Student: The target is a bacterial DRTGG domain-containing protein.

Its sequence: MKLSEVIDVIDGKVLCCTDLLDKEVKFGFSSDLMSDVLTLRDDDILLITGLANVQSVRTAELSDINAIVLVRNKVATQAMIDMATDADIMIITTKHSMFKASGLLFGKGLSPIY

The starting antibody Fv, with each chain numbered sequentially: VH: QVQLQQSDAELVKPGASVKISCKASGYDFSSHFMHWAKQKPEQGLEWIGYIKPSKGEIKYNEKFKGKATLTADKSSSTAYMQLNSLTSEDSAVYFCKREFYGHWGQGTTLTVSS VL: DIQMTQSPASLSVSVGETVTITCRASENIKDLLAWYQQKQGKSPQLLVYAADYLQDGVPSRFSGSGSGTQYSLKINSLQSEDFGSYYCQHAGPSSLTFGGGTRLEIK

Predicted complex (target, then binder):
């Protein structure tokens, strides 16, 4: 699933790294617990979270994740956007809850890790 | 703080070449896109192309292929744009620009005069 | 190629007035749009990105709105420092496209 398709599915808004719109993701992972995210070993993961801060970006960078969806219209801080830009991580916001965003993406063929 | 310092104004003859520099500071130069744009007096902005120094990725607007050549020197954190076969139509202010949204250099005025 | 049509091309207004500048895209650009202010002889300065996110340090009298193919920049209660040129920009995955600009002048 291309990130441009993810945006269409979740009615998303891109805050940075628009050059990644054609990049594909294969797996979705929904969590507010960054210690769980750090255990992931798969490539092409889309992180779906309510944590709109630099911690989520650092975790994504360490896990080689290039895209983060922020749920519930969470406002990304400028620090988060700057760090994500430095790390080539796209930030997408959506009005949907974590459950709704995850369900829409799963229903469109995004695969779970487990 | 992000800063983009461009080289001084140039006065050149038709048929010559010029190389405009953009020295970056306040961020990781090699990991970010550097765009270039042209602005003729009292006219709009035209996108010329970009370079991402870490990947050596370069893209040109078709209108500027063969006219502009983009390079970067990672050791000096400096992006360059060379313009060839200059005509009066190349007289403009040229800007470097960090990333898809954000900071601009101060501009370099190029005057092509017989 | 995405085309950006900006209107009006120029506008004469008084301090304290409210102004709306519009930008129309040739196709749905999914809020991938920025607004810039350019003072005479200066470089453009970012006001708004992602259609409606206000850049840090930009006064709250500026706001962006719109979706799909129609976008607007609104300036409430104009100040003397707001006069200059305004540009919209689409940010594609591998290209940028600018609107034709709007010159905002003192009446």
């Amino acid at each position: 699933m291309k990130l441009s398709e993810v945006i269409d599915v979740i009615d998303g808004k891109v805050l940075c790294c628009t050059d990644l719109l054609d990049k594909e993701v294969k797996f979705g992972f929904s969590s507010d617990l960054m210690s769980d995210v750090l255990t992931l070993r798969d490539d092409d993961i889309l992180l779906i979270t309510g944590l709109a801060n630099v911690q989520s970006v650092r975790t994504a960078e360490l896990s080689d994740i290039n895209a983060i969806v922020l749920v519930r219209n969470k406002v990304a801080t400028q620090a988060m956007i700057d760090m994500a830009t430095d790390a080539d991580i796209m930030i997408i916001t959506t009005k949907h809850s974590m459950f709704k965003a995850s369900g829409l993406l799963f229903g469109k063929g995004l695969s779970p890790i487990y | 703080q992000v800063q983009l310092q461009q080289s001084d104004a140039e006065l050149v003859k038709p048929g010559a070449s010029v190389k405009i520099s953009c020295k970056a500071s306040g961020y990781d130069f090699s990991s970010h896109f550097m765009h270039w744009a042209k602005q003729k007096p009292e006219q709009g902005l035209e996108w010329i192309g970009y370079i991402k120094p870490s990947k050596g990725e370069i893209k040109y607007n078709e209108k500027f292929k063969g006219k502009a050549t983009l390079t970067a020197d990672k050791s000096s954190s400096t992006a360059y744009m060379q313009l060839n076969s200059l005509t009066s139509e190349d007289s403009a202010v040229y800007f470097c620009k960090r990333e898809f949204y954000g900071h601009w250099g101060q501009g370099t005025t190029l005057t092509v005069s017989s | 190629d995405i085309q950006m049509t900006q209107s009006p091309a120029s506008l004469s207004v008084s301090v304290g007035e409210t102004v709306t500048i519009t930008c129309r895209a040739s196709e749905n650009i999914k809020d991938l749009l920025a607004w810039y202010q350019q003072k005479q002889g200066k470089s453009p300065q970012l006001l708004v990105y992602a259609a409606d996110y206000l850049q840090d340090g930009v006064p709250s009298r500026f706001s962006g709105s719109g979706s799909g193919t129609q976008y607007s920049l609104k300036i409430n209660s104009l100040q003397s420092e707001d006069f200059g040129s305004y540009y919209c920009q689409h940010a594609g995955p591998s290209s940028l496209t600018f609107g034709g600009g709007t010159r905002l002048e003192i009446k």

Tutor: The structures and changes in binding we discuss are all predictions, and none is a measurement.

Student: What happens with histidine in place of light Asp31 and valine in place of light Leu32?

Tutor: Asp31 forms a salt bridge with target Lys13, and Leu32 rests against target Val14 and Thr18. The mutant is predicted to be severely damaging, and no reliable bound arrangement emerges. Losing the negative charge or shortening the hydrophobic side chain could each be responsible.

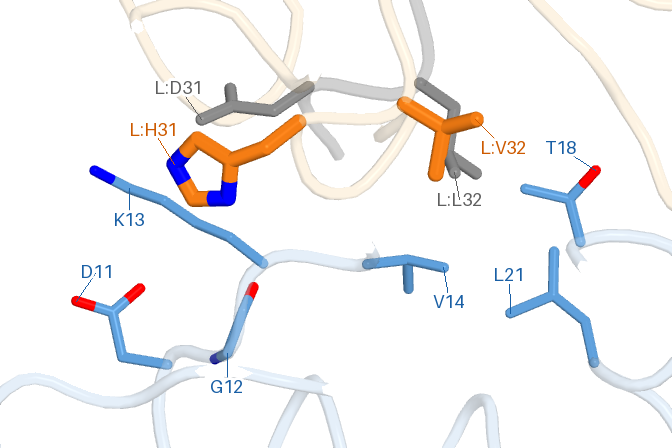
Histidine in place of light Asp31 and valine in place of light Leu32 near target Lys13, Val14 and Thr18, with old side chains gray, new ones orange and target residues blue. The close-ups each come from a single predicted structure, whose polar contacts are dashed; the text follows the consensus of the predictions, so the two can differ.

Student: And leucine in place of light Tyr49, with arginine in place of light Pro93?

Tutor: Tyr49, a framework residue, touches target Ile81, while Pro93 in the third light loop meets target Leu21. This pair comes out far behind in the prediction. The placement is too uncertain to read contacts from, though a charged, flexible arginine seems a poor substitute for proline against leucine.

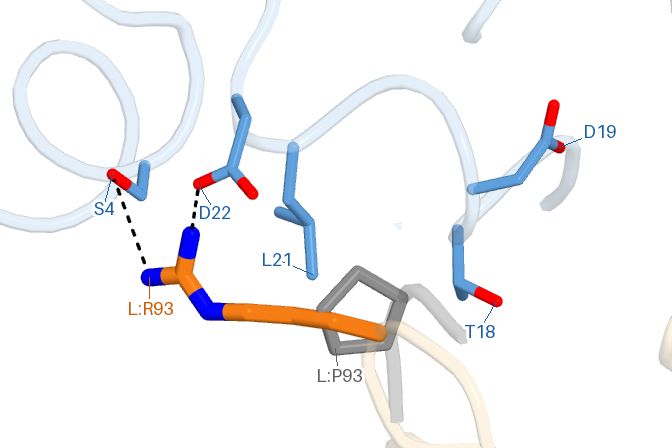
Arginine in place of light Pro93, near target Leu21 and Asp22.

Student: What about asparagine in place of heavy His32?

Tutor: This histidine, in the first heavy loop, lies against target Thr85 and Asp86 and hydrogen-bonds to the latter. The edit is predicted to stabilize the complex and enters the parent sequence. Asparagine keeps the bond, while heavy Asp28 now touches Asp86, heavy Ser31 bonds to its backbone, and heavy Tyr101 reaches target Thr18. A smaller polar residue may let the loops settle closer.

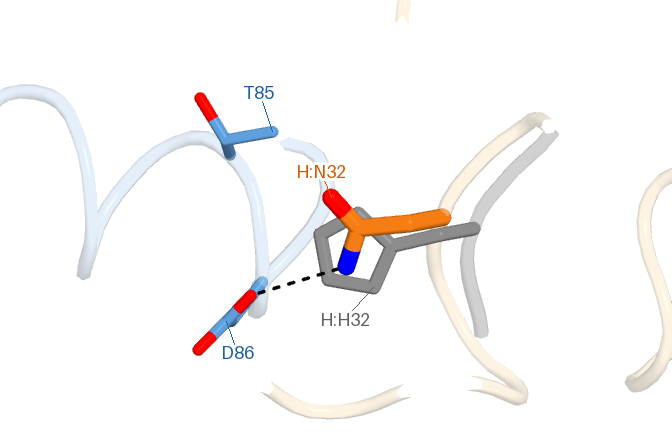
Asparagine in place of heavy His32, beside target Thr85 and Asp86.

Student: Suppose we put leucine in place of heavy Tyr101 and methionine in place of light Leu32.

Tutor: Both old residues touch target Thr18, and Leu32 also meets target Val14 and Leu21. By the model, the mutant is much less likely to bind, and it has no dependable docking position. Both replacements are hydrophobic, so shape may matter here, but I cannot divide the blame.

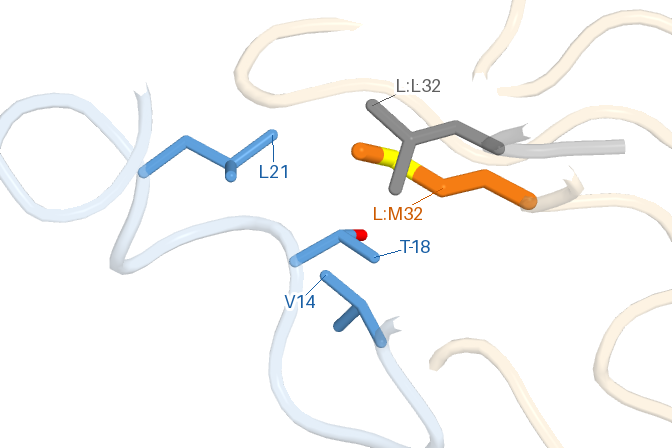
Methionine in place of light Leu32, with target Val14, Thr18 and Leu21.

Student: How does serine in place of heavy Tyr101 fare alone?

Tutor: It removes the ring lying on target Thr18 and is predicted to be strongly deleterious. Serine finds no lasting partner, and heavy Asp28, Ser31 and Asn32 all lose their hold on target Asp86. I infer that the tyrosine, in the third heavy loop, helps position the first loop too.

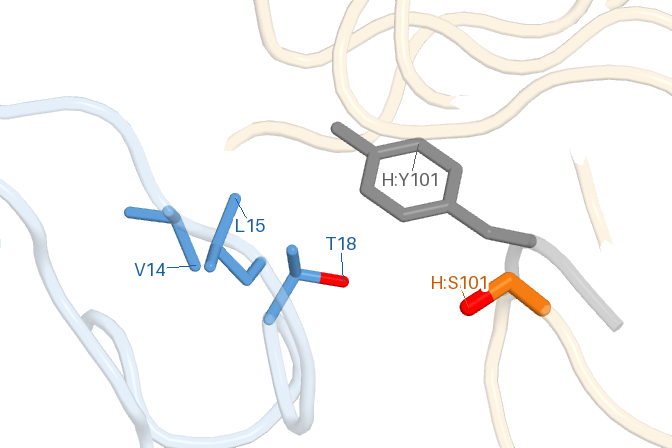
Serine in place of heavy Tyr101, near target Val14, Leu15 and Thr18.

Student: What of histidine in place of heavy Phe33, plus arginine in place of light Tyr49?

Tutor: Phe33 sits against target Asp19, and Tyr49 now covers target Leu15 and Ile81. The combination is predicted to be advantageous, so the parent sequence takes both edits. His33 stays on Asp19, where a polar ring plausibly suits the acid better. Arg49 lies along Leu15 and hydrogen-bonds to its backbone, while light Tyr53 takes over Ile81 and bonds to the backbone of target Ala76. Either edit could supply the gain.

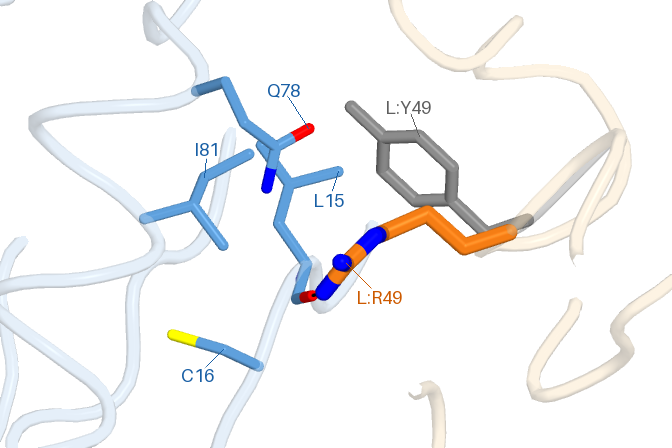
Arginine in place of light Tyr49, near target Leu15 and Ile81.

Student: And isoleucine in place of heavy Asn32, with leucine in place of heavy Phe100?

Tutor: Asn32 hydrogen-bonds to target Asp86, and Phe100 leans on target Asp19. The prediction puts this mutant far behind. Leu100 touches target Thr18 and Asp19, while Ile32 meets Asp86 without bonding, and heavy Ser31 loses its backbone bond there. Covering a carboxylate with hydrocarbon may be part of the cost.

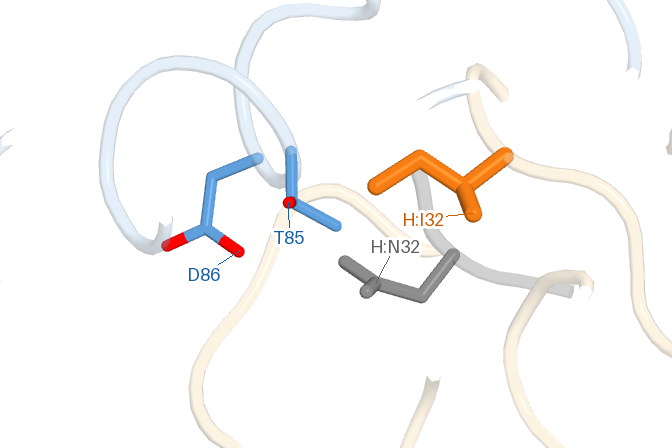
Isoleucine in place of heavy Asn32, beside target Thr85 and Asp86.

Student: What about tyrosine in place of heavy Lys52 and phenylalanine in place of light Arg49?

Tutor: Lys52 pairs with target Asp88, and Arg49 holds the backbone of target Leu15. These edits are predicted to destabilize the complex greatly. Tyr52 hydrogen-bonds to Asp88, and heavy Lys55 takes up the salt bridge. Phe49 moves onto target Ile81, which light Tyr53 gives up. Since the salt bridge is replaced, I suspect the lost Leu15 bond, without being able to isolate it.

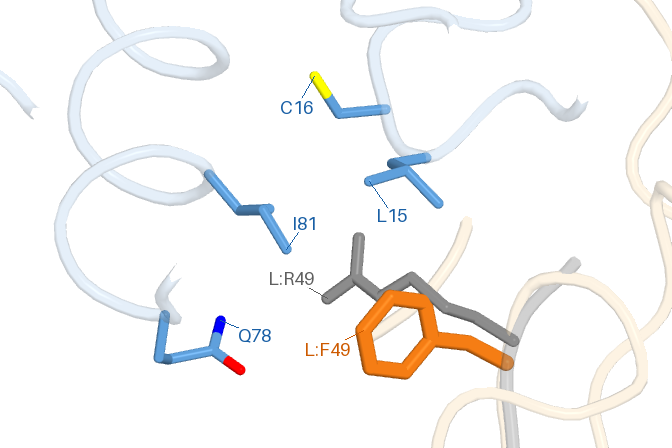
Phenylalanine in place of light Arg49, near target Leu15 and Ile81.

Student: Take glutamine in place of heavy Asp28, with valine in place of heavy Tyr101.

Tutor: The aspartate touches target Asp86, and the tyrosine target Thr18. The mutant comes out behind in the prediction. Gln28 stays on Asp86 and adds a hydrogen bond through its own backbone, but Val101 has no consistent contact. Removing an acid beside an acid seems reasonable, making the missing ring the likelier problem.

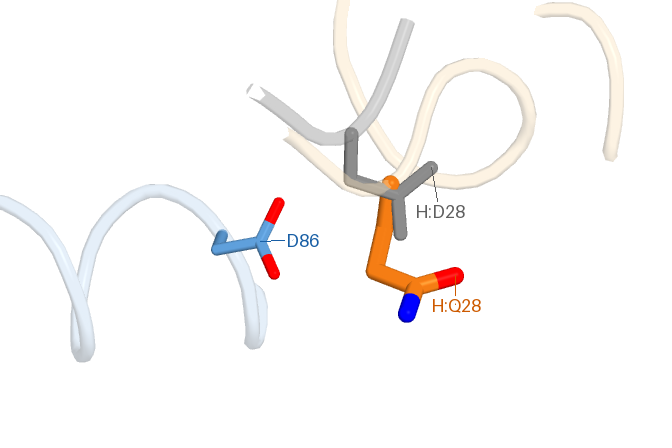
Glutamine in place of heavy Asp28, beside target Asp86.

Student: How about glutamine in place of heavy His33 and arginine in place of light Tyr53?

Tutor: His33 contacts target Asp19. Tyr53, in the second light loop, covers target Leu15 and Ile81 and bonds to the Ala76 backbone. A large destabilization is predicted. Gln33 still touches Asp19 and Arg53 keeps the backbone bond, but its contact with both hydrophobic residues is gone. That surface probably needs covering, as new salt bridges from heavy Lys52 and Lys55 do not rescue the mutant.

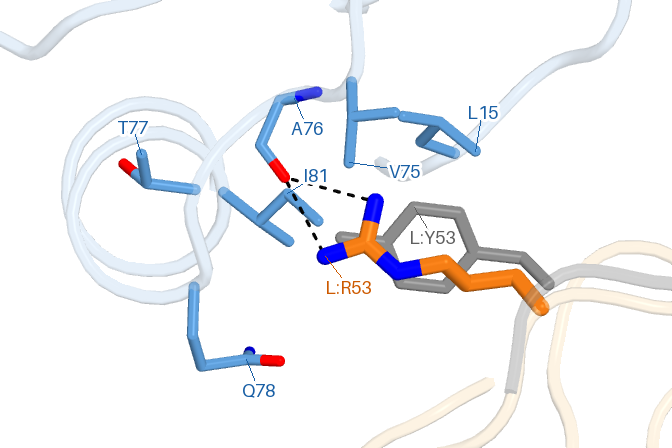
Arginine in place of light Tyr53, with target Leu15, Ala76 and Ile81.

Student: And arginine in place of heavy Lys52, with leucine in place of heavy Tyr101?

Tutor: The lysine bridges to target Asp88, and the tyrosine rests on target Thr18. This mutant is far less likely to bind, by the model. Arg52 reaches both Asp19 and Asp88 on the target, but Leu101 shifts to target Thr85, heavy Phe100 leaves Asp19, and heavy Glu57 comes near that like charge. The extra salt bridge apparently cannot offset the rearrangement.

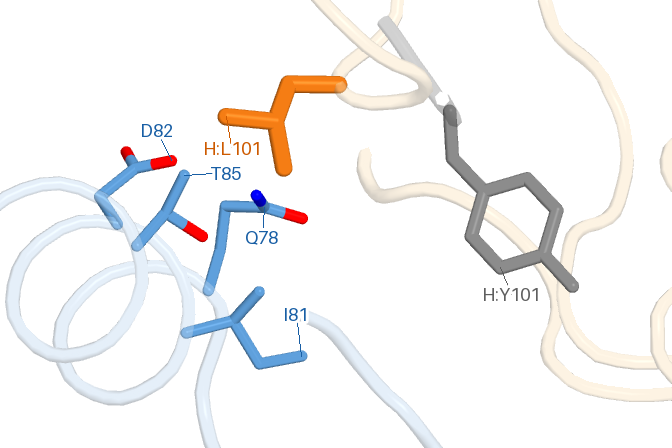
Leucine in place of heavy Tyr101 near target Ile81 and Thr85, with the old binder laid onto the new pose.

Student: What follows from proline in place of light Ala50 and arginine in place of light Asp52?

Tutor: Ala50 grazes the target loop from Lys13 to Leu15, and Asp52 forms a salt bridge with Lys13. The pair is predicted to be highly damaging. Arg52 sets a positive charge beside Lys13, Pro50 only skims Val14 and Leu15, and light Arg49 and Tyr53 lose their bonds to the target backbone. Repulsion and a distorted binder loop are both plausible causes.

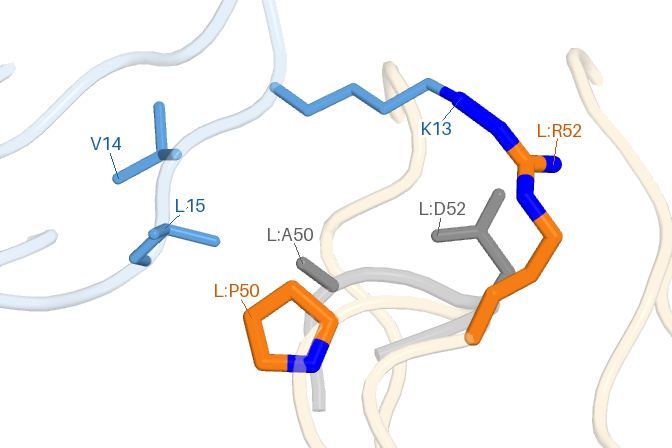
Proline in place of light Ala50 and arginine in place of light Asp52, by target Lys13, Val14 and Leu15.

Student: What does arginine in place of heavy Tyr101 do by itself?

Tutor: It exchanges the ring on target Thr18 for a long, charged chain. The mutant falls far behind in the prediction, with no trustworthy bound structure. Together with the serine result, this suggests that neither polarity nor length substitutes for the ring.

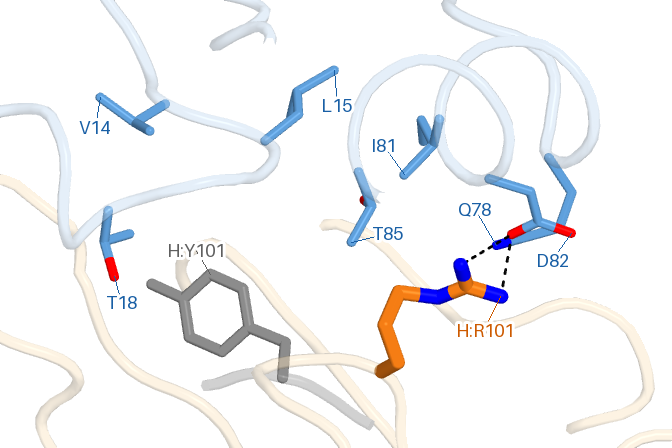
Arginine in place of heavy Tyr101, near target Leu15, Thr18 and Ile81.

Student: Consider tyrosine in place of light Lys30 and isoleucine in place of light Leu32.

Tutor: Lys30 pairs with target Asp8, and Leu32 sits among target Val14, Thr18 and Leu21. The effect is predicted to be strongly deleterious. Tyr30 touches Asp8 without the charge pairing. Ile32 keeps the same partners, yet heavy Phe100 leaves target Asp19 and heavy Tyr101 leaves Thr18. The lost salt bridge or the altered branching may unsettle the fit.

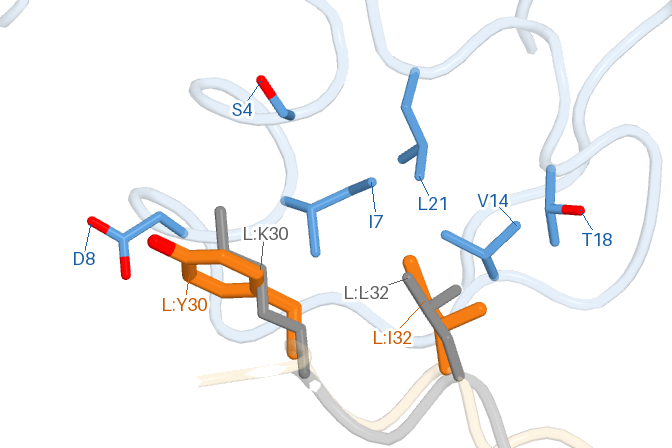
Tyrosine in place of light Lys30 and isoleucine in place of light Leu32, near target Asp8, Val14, Thr18 and Leu21.

Student: And tryptophan in place of heavy Phe100?

Tutor: The phenylalanine lies against target Asp19. Enlarging it is predicted to destabilize the complex sharply. Tryptophan touches the same residue, so the contacts do not explain the loss, and crowding is only a guess.

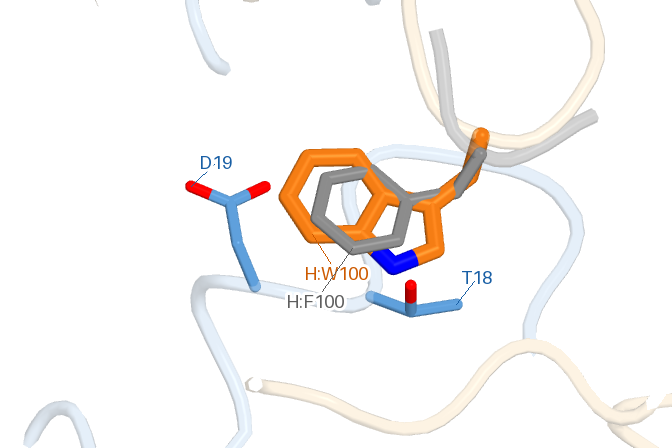
Tryptophan in place of heavy Phe100, beside target Thr18 and Asp19.

Student: What about phenylalanine in place of heavy Tyr101 and threonine in place of light Gly92?

Tutor: Tyr101 rests on target Thr18, which Gly92 only brushes. By the model, the mutant is less likely to bind. Both new residues make just faint contact with Thr18. The tyrosine hydroxyl may help seat the ring, or the added side chain at light 92 may interfere.

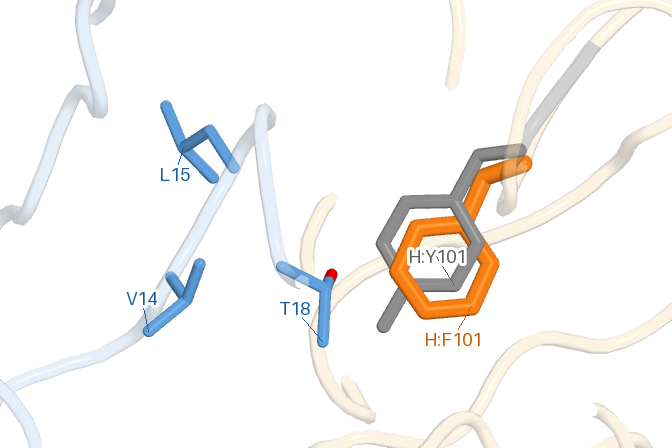
Phenylalanine in place of heavy Tyr101, near target Val14, Leu15 and Thr18.

Student: How does arginine in place of heavy Ser31 do, with alanine in place of heavy Phe100?

Tutor: Ser31 bonds to the backbone of target Asp86, and Phe100 touches target Asp19. The mutant is predicted to be beneficial and becomes the parent sequence. Arg31 keeps that bond, lies against target Ala87 and forms a salt bridge with target Glu61. Heavy Asn32 switches from Asp86 to the backbone of target Thr85. Ala100 scarcely reaches the target, while heavy His35 now hydrogen-bonds to Asp19. Both the new charge pair and the reduced bulk could help.

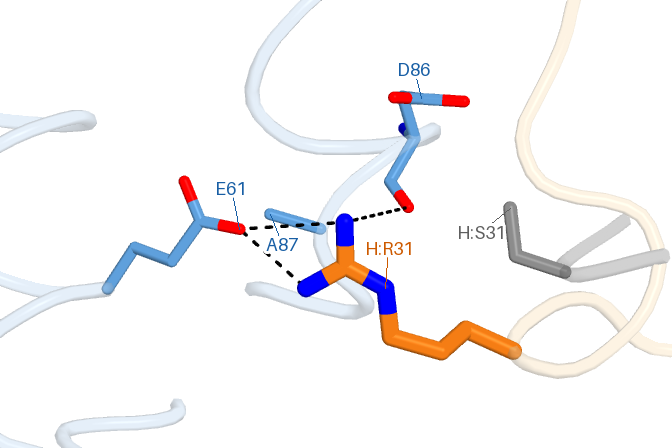
Arginine in place of heavy Ser31, with target Glu61, Asp86 and Ala87.

Student: And histidine in place of heavy Arg98, with tyrosine in place of light Ala50?

Tutor: Arg98 forms a salt bridge with target Asp86. Ala50 now fits against target Lys13 and Leu15, bonding to Lys13 through its own backbone. The prediction leaves this mutant far behind. His98 hardly reaches Asp86, Tyr50 shifts toward target Gly12 and bonds to its backbone, and heavy Arg31 loses target Glu61. The shorter, largely neutral histidine and the bulky tyrosine may each disturb the fit.

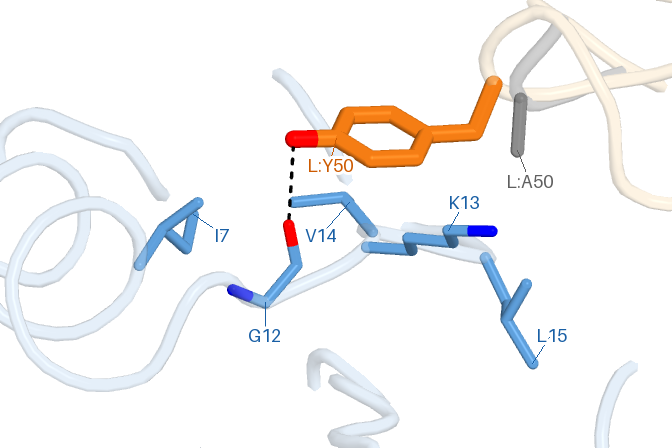
Tyrosine in place of light Ala50, by target Gly12, Lys13, Val14 and Leu15.

Student: Which design is best overall?

Tutor: The one carrying heavy Arg31, Asn32, His33 and Ala100, with light Arg49. It comes out far ahead of the start in the prediction, and its interface is modelled with confidence.

Its sequence: VH: QVQLQQSDAELVKPGASVKISCKASGYDFSRNHMHWAKQKPEQGLEWIGYIKPSKGEIKYNEKFKGKATLTADKSSSTAYMQLNSLTSEDSAVYFCKREAYGHWGQGTTLTVSS VL: DIQMTQSPASLSVSVGETVTITCRASENIKDLLAWYQQKQGKSPQLLVRAADYLQDGVPSRFSGSGSGTQYSLKINSLQSEDFGSYYCQHAGPSSLTFGGGTRLEIK

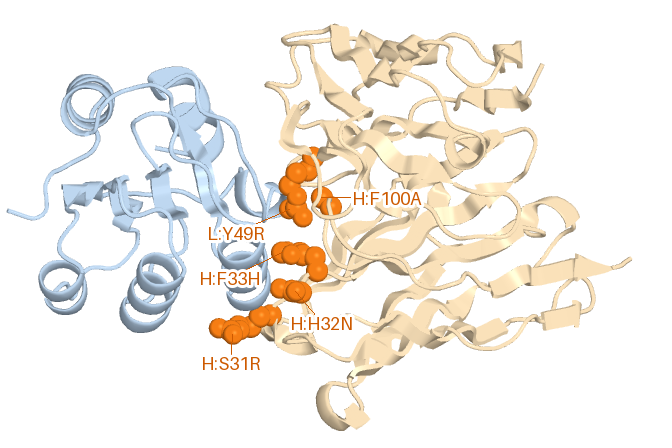
The whole final complex, with the target pale blue, the binder pale orange and side chains that differ from the start as orange spheres.

Student: So what does this target want from a binder?

Tutor: The predictions favor positive and polar heavy-chain residues facing its acids: Arg31 for target Glu61, Arg98 for Asp86, Lys52 for Asp88, histidines at 33 and 35 for Asp19, and a compact asparagine at 32 beside Thr85. On the light chain, they favor Lys30 for target Asp8, and Asp31 and Asp52 for target Lys13.

For the surface formed by target Val14, Leu15, Thr18, Leu21 and Ile81, they favor heavy Tyr101 with light Leu32, Tyr53 and Pro93. Light Arg49 and the small Ala50 add hydrogen bonds along the target's Lys13 to Leu15 loop.

They argue against replacing heavy Tyr101 or enlarging heavy 100 to tryptophan. With less certainty, because those edits come in pairs, they also disfavor reshaping light Leu32, giving up the charge pairs, or putting a positive charge beside target Lys13.